The starting design was an 80-residue helical minibinder, set against a DUF2691 domain-containing protein from Bacilli.

Target sequence: MRGISFEIPNAYGKYLLEILDGINLKGLTWKIGGGESYFIENNTLGDPLFPNISVLNEEGLYKEISREDYYLIFVDLKGFPKKSDVREIATYQEFIESECTFVLLLVDSSYVTIYSKDQVTVKHLFSKAVTAGYTNIEYITDENDTRTTLIAF

Starting binder sequence: MKEVEELKKAREELKELMEGEFELIENFLKKVKELVKKGIGGEELKEAYEEAKQSFIVIKRGFRRFIYKVKRAEEKLEKQ

The predicted pose of the binder on its target:
């Protein structure tokens, strides 16, 4: 399996934390791709997530997605074993050929697509999505994957 | 299909141009923000800045969602 897709609520919250918490992503260096998401300030859209940030370590990512509620519109996160492995990943073939182990794409505030080279992680995410009450939960396979690019926007 | 390839090319060109314009607008808003932080223009400029910022977010989101939906439609047609 290539990964998993599902829909999260179109709502304010900490859905990146909810999705990523508790899965085995220890020690990854994260490339932050082009996106659009905002922290919530006084019940309205405030400062952006990941302002002028293109790379974060595990602790930096967790701090950013944990501190305040936010509204997600587009998110592009790619996890690498180490900083020297970080590179542009735009297609599934590039993902497979690289050291990248994990891709999270969120589009249109609700549609989440995750690719992982670790089948245990993919199955764990399926369980988490079911428990969280997310909808339209599907495994992504070579046969059903309709994406032409692995970029959110 | 020829029509889908022409649409894809037009979409990519439009996206690139509009994202460039968004950057110019963001840079201008940053300059106005600095004046507001210094108290220049008082409450009137501060309120105008906040309104412009929120309107710009709405415009960016709408355009980006539209471009995404067009891209998805292209992908589904090519899959068939």
């Amino acid at each position: 399996m290539r990964g998993i897709s599902f829909e999260i609520p179109n709502a304010y919250g900490k859905y990146l934390l909810e999705i990523l918490d508790g899965i085995n992503l220890k020690g990854l260096t994260w490339k932050i791709g082009g996106g659009e998401s905002y922290f919530i300030e006084n019940n309205t859209l405030g400062d952006p997530l990941f302002p002028n940030i293109s790379v974060l370590n595990e602790e930096g990512l967790y701090k950013e997605i944990s501190r305040e509620d936010y509204y997600l519109i587009f998110v592009d996160l790619k996890g690498f074993p180490k900083k020297s492995d970080v590179r542009e990943i735009a297609t599934y073939q590039e993902f497979i050929e690289s050291e990248c182990t994990f891709v999270l794409l969120l589009v249109d505030s609700s549609y989440v697509t995750i690719y992982s080279k670790d089948q245990v992680t993919v199955k764990h995410l399926f369980s988490k999505a079911v428990t969280a009450g997310y909808t339209n939960i599907e495994y992504i396979t070579d046969e059903n994957d309709t994406r032409t690019t692995l970029i959110a926007f | 299909m020829k029509e889908v390839e022409e649409l894809k090319k037009a979409r990519e060109e439009l996206k690139e141009l509009m994202e460039g314009e968004f950057e110019l607008i963001e840079n201008f808003l940053k300059k106005v923000k600095e004046l507001v932080k210094k108290g220049i223009g008082g409450e009137e400029l501060k309120e105008a800045y906040e309104e412009a910022k929120q309107s710009f977010i709405v415009i960016k989101r709408g355009f980006r969602r539209f471009i995404y939906k067009v891209k998805r439609a292209e992908e589904k047609l090519e899959k068939q």

The binder's second helix made most of the contacts. Its I57, R61 and R64 lay on the target's strands, against Y38, I73 and F74, while its later turns followed a target loop that includes T146 and T149. The first helix touched the target's terminal F153. All structures and binding effects here were computed rather than measured, so they may be mistaken.

## K71R

The first substitution, K71R, was predicted to be beneficial. The lysine had touched only target T149. Arginine gave up a hydrogen bond there but packed against T149, I151 and F153 and bonded to the backbone of the latter two, probably helped by its longer reach and extra hydrogen-bond donors. This variant became the current lead.

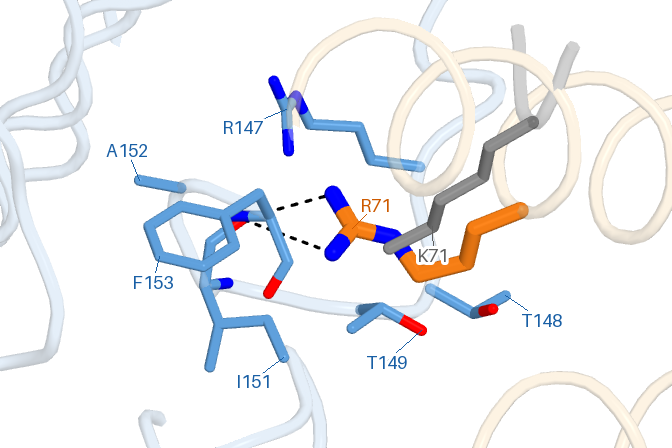
K71R beside target T149, I151 and F153, with the old side chain in gray, the new one in orange and target residues in blue. Dashes in these pictures mark polar contacts in a single prediction; the discussion ignores those that don't recur across predictions.

## K33E, G62D and R64Y

Together, K33E, G62D and R64Y were predicted to be deleterious. Binder positions 33 and 64 lost their salt bridges to target D47 and E36, although the tyrosine still lay against F74 and F153. The new aspartate found no lasting partner. Making the binder more negative near acidic target residues may have hurt, but no single substitution could be blamed.

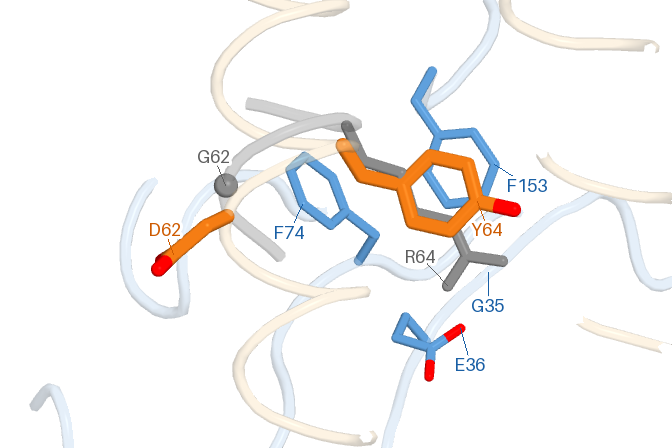
R64Y and G62D, with target E36, F74 and F153.

## V58W

V58W, in the second helix, was predicted to be beneficial. Valine had made no stable contact with the target, whereas tryptophan reached Y71 on one of its strands. The large indole ring plausibly covered surface that valine left exposed. W58 joined R71 in the current lead.

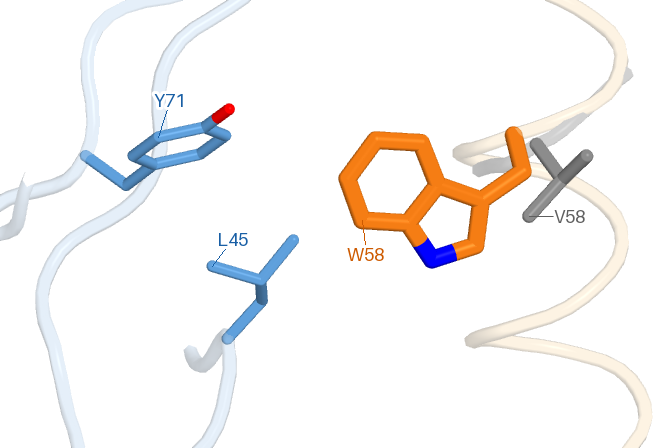
V58W, with target L45 and Y71.

## K15E, K53R and R61H

The combination of K15E, K53R and R61H was predicted to be beneficial. Where binder K53 had only grazed target L45 and G46, arginine hydrogen-bonded to the backbone of both. Histidine at 61 stayed on target I73, added F74, and exchanged a salt bridge with D108 for a hydrogen bond. Position 15 largely let go of target F153. The credit could not be divided, and all three were carried forward.

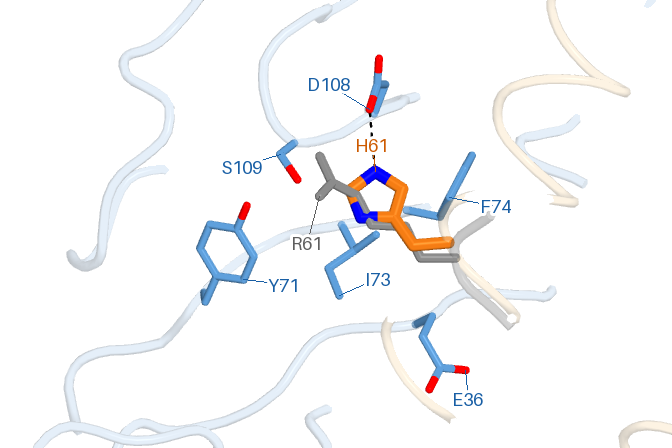
R61H, with target I73, F74 and D108.

## Y68V

Y68V was predicted to be neutral. Valine preserved the tyrosine's contact with target V107 and also touched F153, suggesting that an aromatic ring was not essential here. The current lead kept its tyrosine.

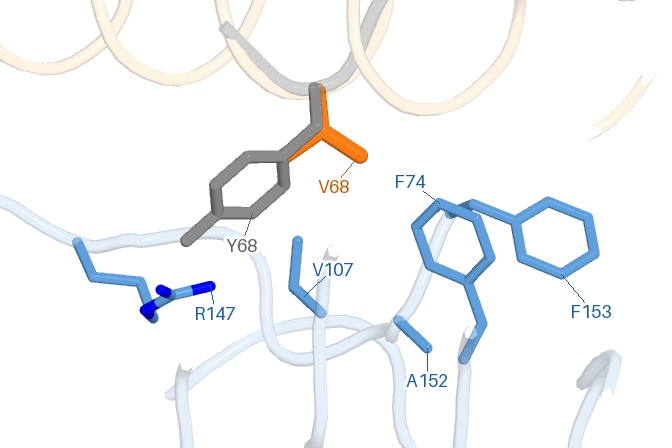
Y68V, with target F74, V107 and F153.

## Y68L

At the same position, Y68L was predicted to be strongly deleterious. Leucine also met target V107, but binder R71 lost its contacts with target T149 and I151, and binder R72 its hydrogen bond to T146. Since valine was tolerated, the missing ring was an unlikely cause. Leucine's shape may instead have disturbed how the helix met the loop.

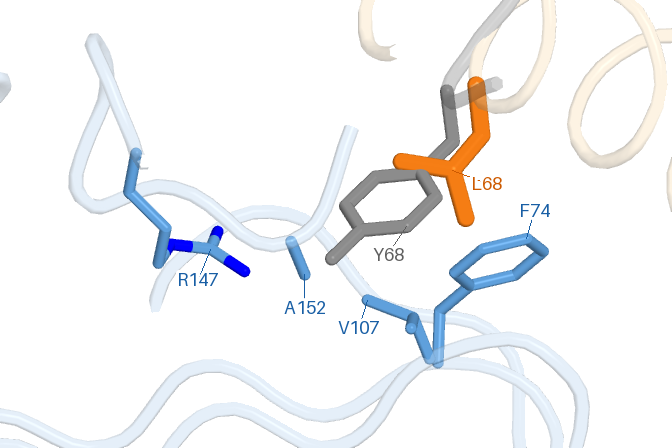
Y68L, with target F74, V107 and A152.

## E75W

The prediction for E75W was strongly deleterious. Glutamate, late in the second helix, had hydrogen-bonded to both backbone and side chains of target T148 and T149. Tryptophan lay along T146 to T148 but bonded only to T148, and binder R71 and R72 lost hydrogen bonds too. A bulky ring apparently could not replace a carboxylate that accepted bonds from several directions.

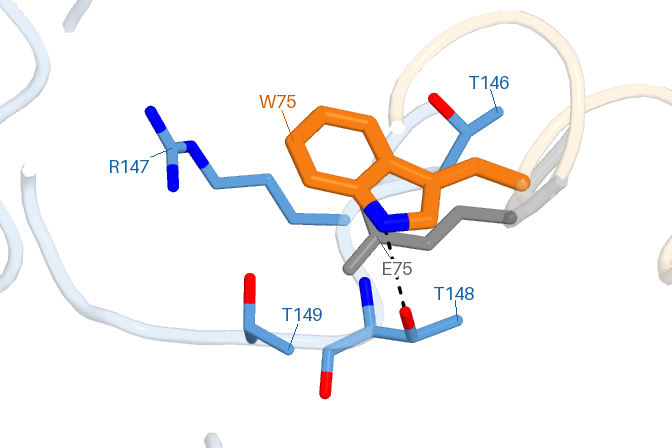
E75W, with target T146, R147, T148 and T149.

## R53Y

R53Y was predicted to be deleterious. Tyrosine held on to the backbone of target G46 but not that of L45. Its single hydroxyl seemed less suited to bridging these neighbouring strand residues than arginine's broad guanidinium group, and R53 stayed.

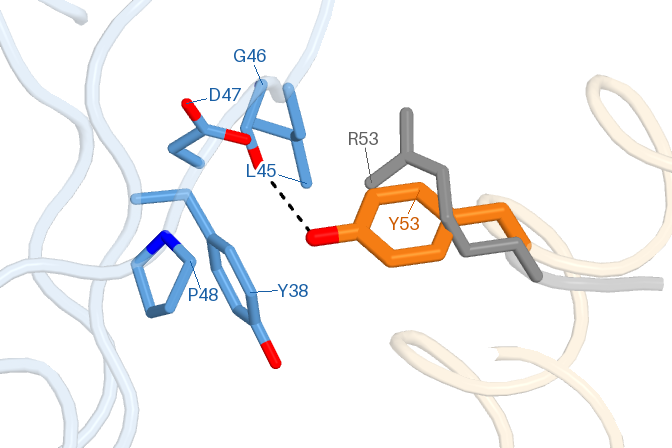
R53Y, with target Y38, L45 and G46.

## I40G

In the loop between the binder's helices, I40G was predicted to be neutral. Neither isoleucine nor glycine made a persistent contact with the target, which probably explained the indifference. The substitution was not retained.

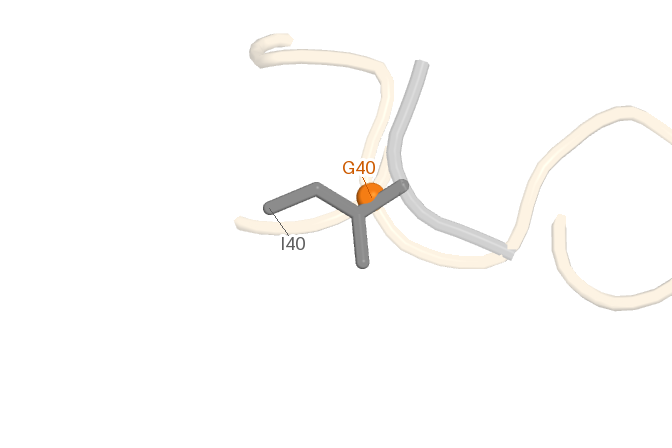
I40G, with no target residue near enough to be drawn.

## K79Y

Near the binder's C terminus, K79Y also had a neutral predicted effect. Lysine had rested on target T146. Tyrosine did so too, adding contact with D145 and a hydrogen bond to the backbone of E143. These extra contacts at the edge of the interface brought no computed advantage, so lysine remained.

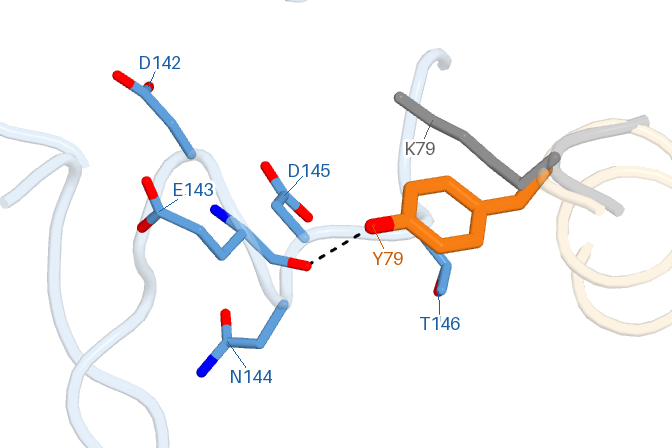
K79Y, with target E143, D145 and T146.

## I57L

I57L was predicted to be strongly deleterious. Both isomers packed against target Y38 and L45, so their direct partners did not explain the result. Among other shifts, binder H61 lost target F74 and binder E19 lost F153. Moving the side chain's branch point may have changed how the whole helix was seated.

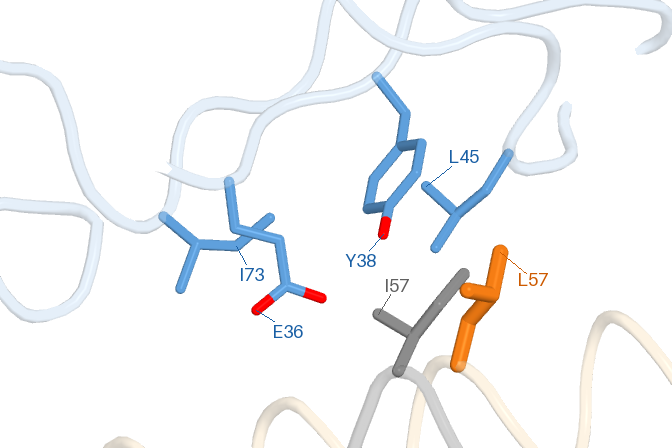
I57L, with target Y38, L45 and I73.

## R53H, H61Y and R72W

The variant carrying R53H, H61Y and R72W was predicted to be strongly deleterious. Histidine at 53 preserved the backbone bonds to target L45 and G46, and tyrosine at 61 still engaged I73, F74 and D108. Tryptophan at 72 stayed against target R147 but lost the hydrogen bond to T146, while binder W58 came away from target Y71. The larger rings may have displaced the helix, though their effects could not be separated from that of R53H.

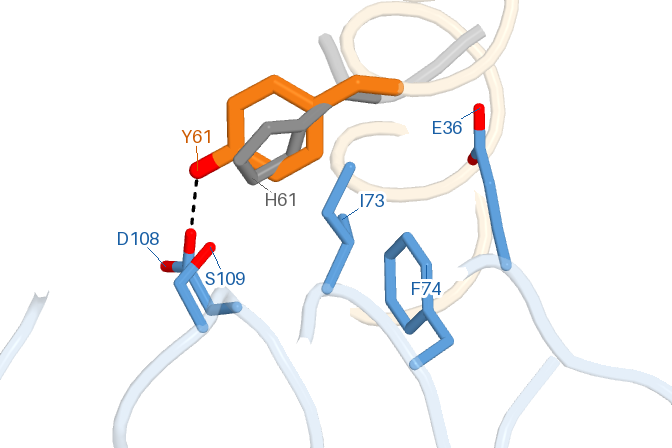
H61Y, with target I73, F74 and D108.

## R71G

For R71G, the predicted effect was strongly deleterious. In the current lead, arginine packed against target T149 and bonded to the backbone of I151, and glycine did neither. Glycine also tends to destabilize helices. Together with the earlier comparison against lysine, this suggested that position 71 needed a long side chain able to donate hydrogen bonds to the loop's backbone.

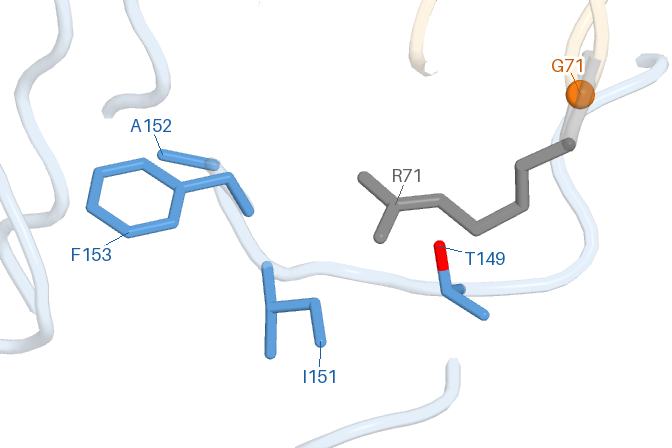
R71G, with target T149, I151 and F153.

## E15K, E50K and R64Y

As a group, E15K, E50K and R64Y were predicted to be strongly deleterious. Neither new lysine settled on the target. Tyrosine at 64 touched target E36, F74 and F153 but could not form arginine's salt bridge to E36. Both variants containing R64Y had thus lost that bridge and fared worse, which pointed to a need for positive charge here, although R64Y was never tested alone.

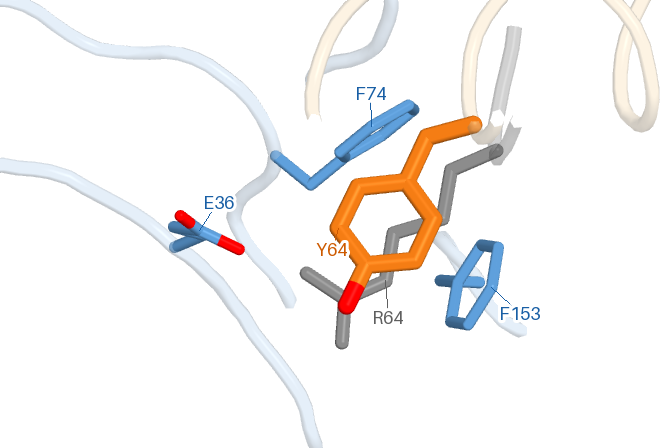
R64Y, with target E36, F74 and F153.

## R65K

R65K was predicted to be neutral. Lysine reproduced both the packing and the salt bridge that arginine made with target D108, so a positive charge on a flexible side chain appeared sufficient. The current lead was left unchanged.

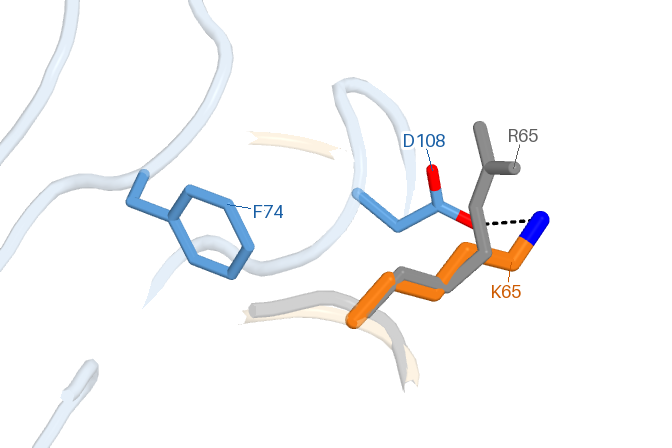
R65K, with target F74 and D108.

## K79D

The charge reversal K79D came out neutral in the prediction and was not adopted. Aspartate touched target T146 just as lysine had. With basic, aromatic and acidic residues all performing alike, this position seemed to place few demands on its side chain.

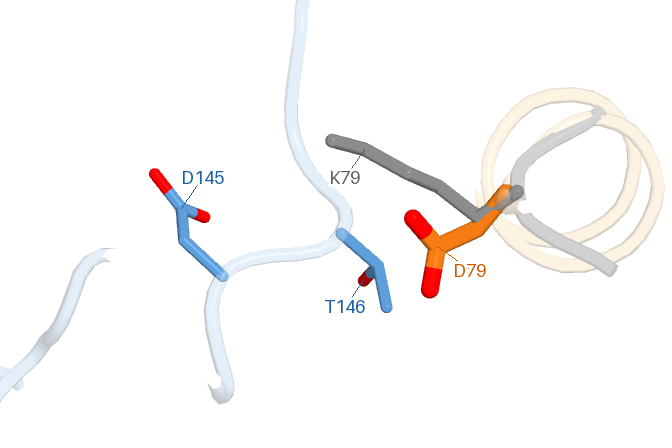
K79D, with target D145 and T146.

## The best design and its interface

The best design overall carried K15E, K53R, V58W, R61H and K71R. It was predicted to be far better than the start, and its interface was modelled with confidence.

Final binder sequence: MKEVEELKKAREELEELMEGEFELIENFLKKVKELVKKGIGGEELKEAYEEARQSFIWIKHGFRRFIYKVRRAEEKLEKQ

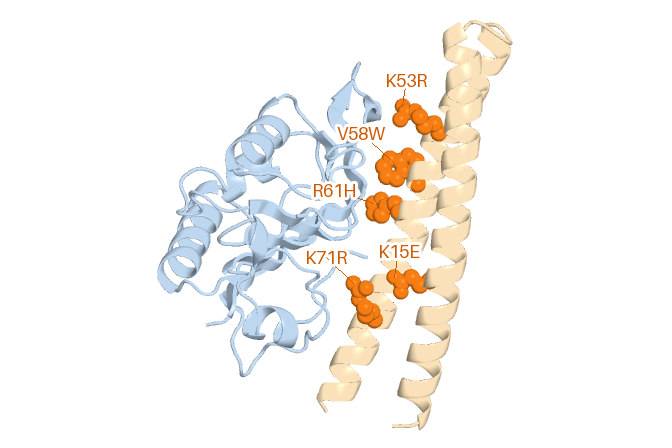
The whole final complex, with the target in pale blue, the binder in pale orange and side chains that differ from the start as orange spheres.

Along the target's strands, the predictions favored a helix with closely fitted hydrophobic residues flanked by polar ones. That meant isoleucine at binder position 57 against target Y38 and L45, and tryptophan at 58 against L45 and Y71. Arginine at 53 was preferred to tyrosine for bonding to the target's backbone. Histidine at 61 over target I73 and F74, and arginine at 64 paired with E36, were supported only by combined substitutions. At 65, either arginine or lysine served target D108.

Along the target's C-terminal loop, the predictions favored hydrogen bonding, with arginine at binder position 71 reaching the backbone of I151 and glutamate at 75 engaging T148 and T149. Position 68 accepted tyrosine or valine beside target V107, and positions 40 and 79 tolerated the changes tried. The predictions argued against leucine at 57 or 68, glycine at 71, tryptophan at 75 and, less certainly, tyrosine at 64.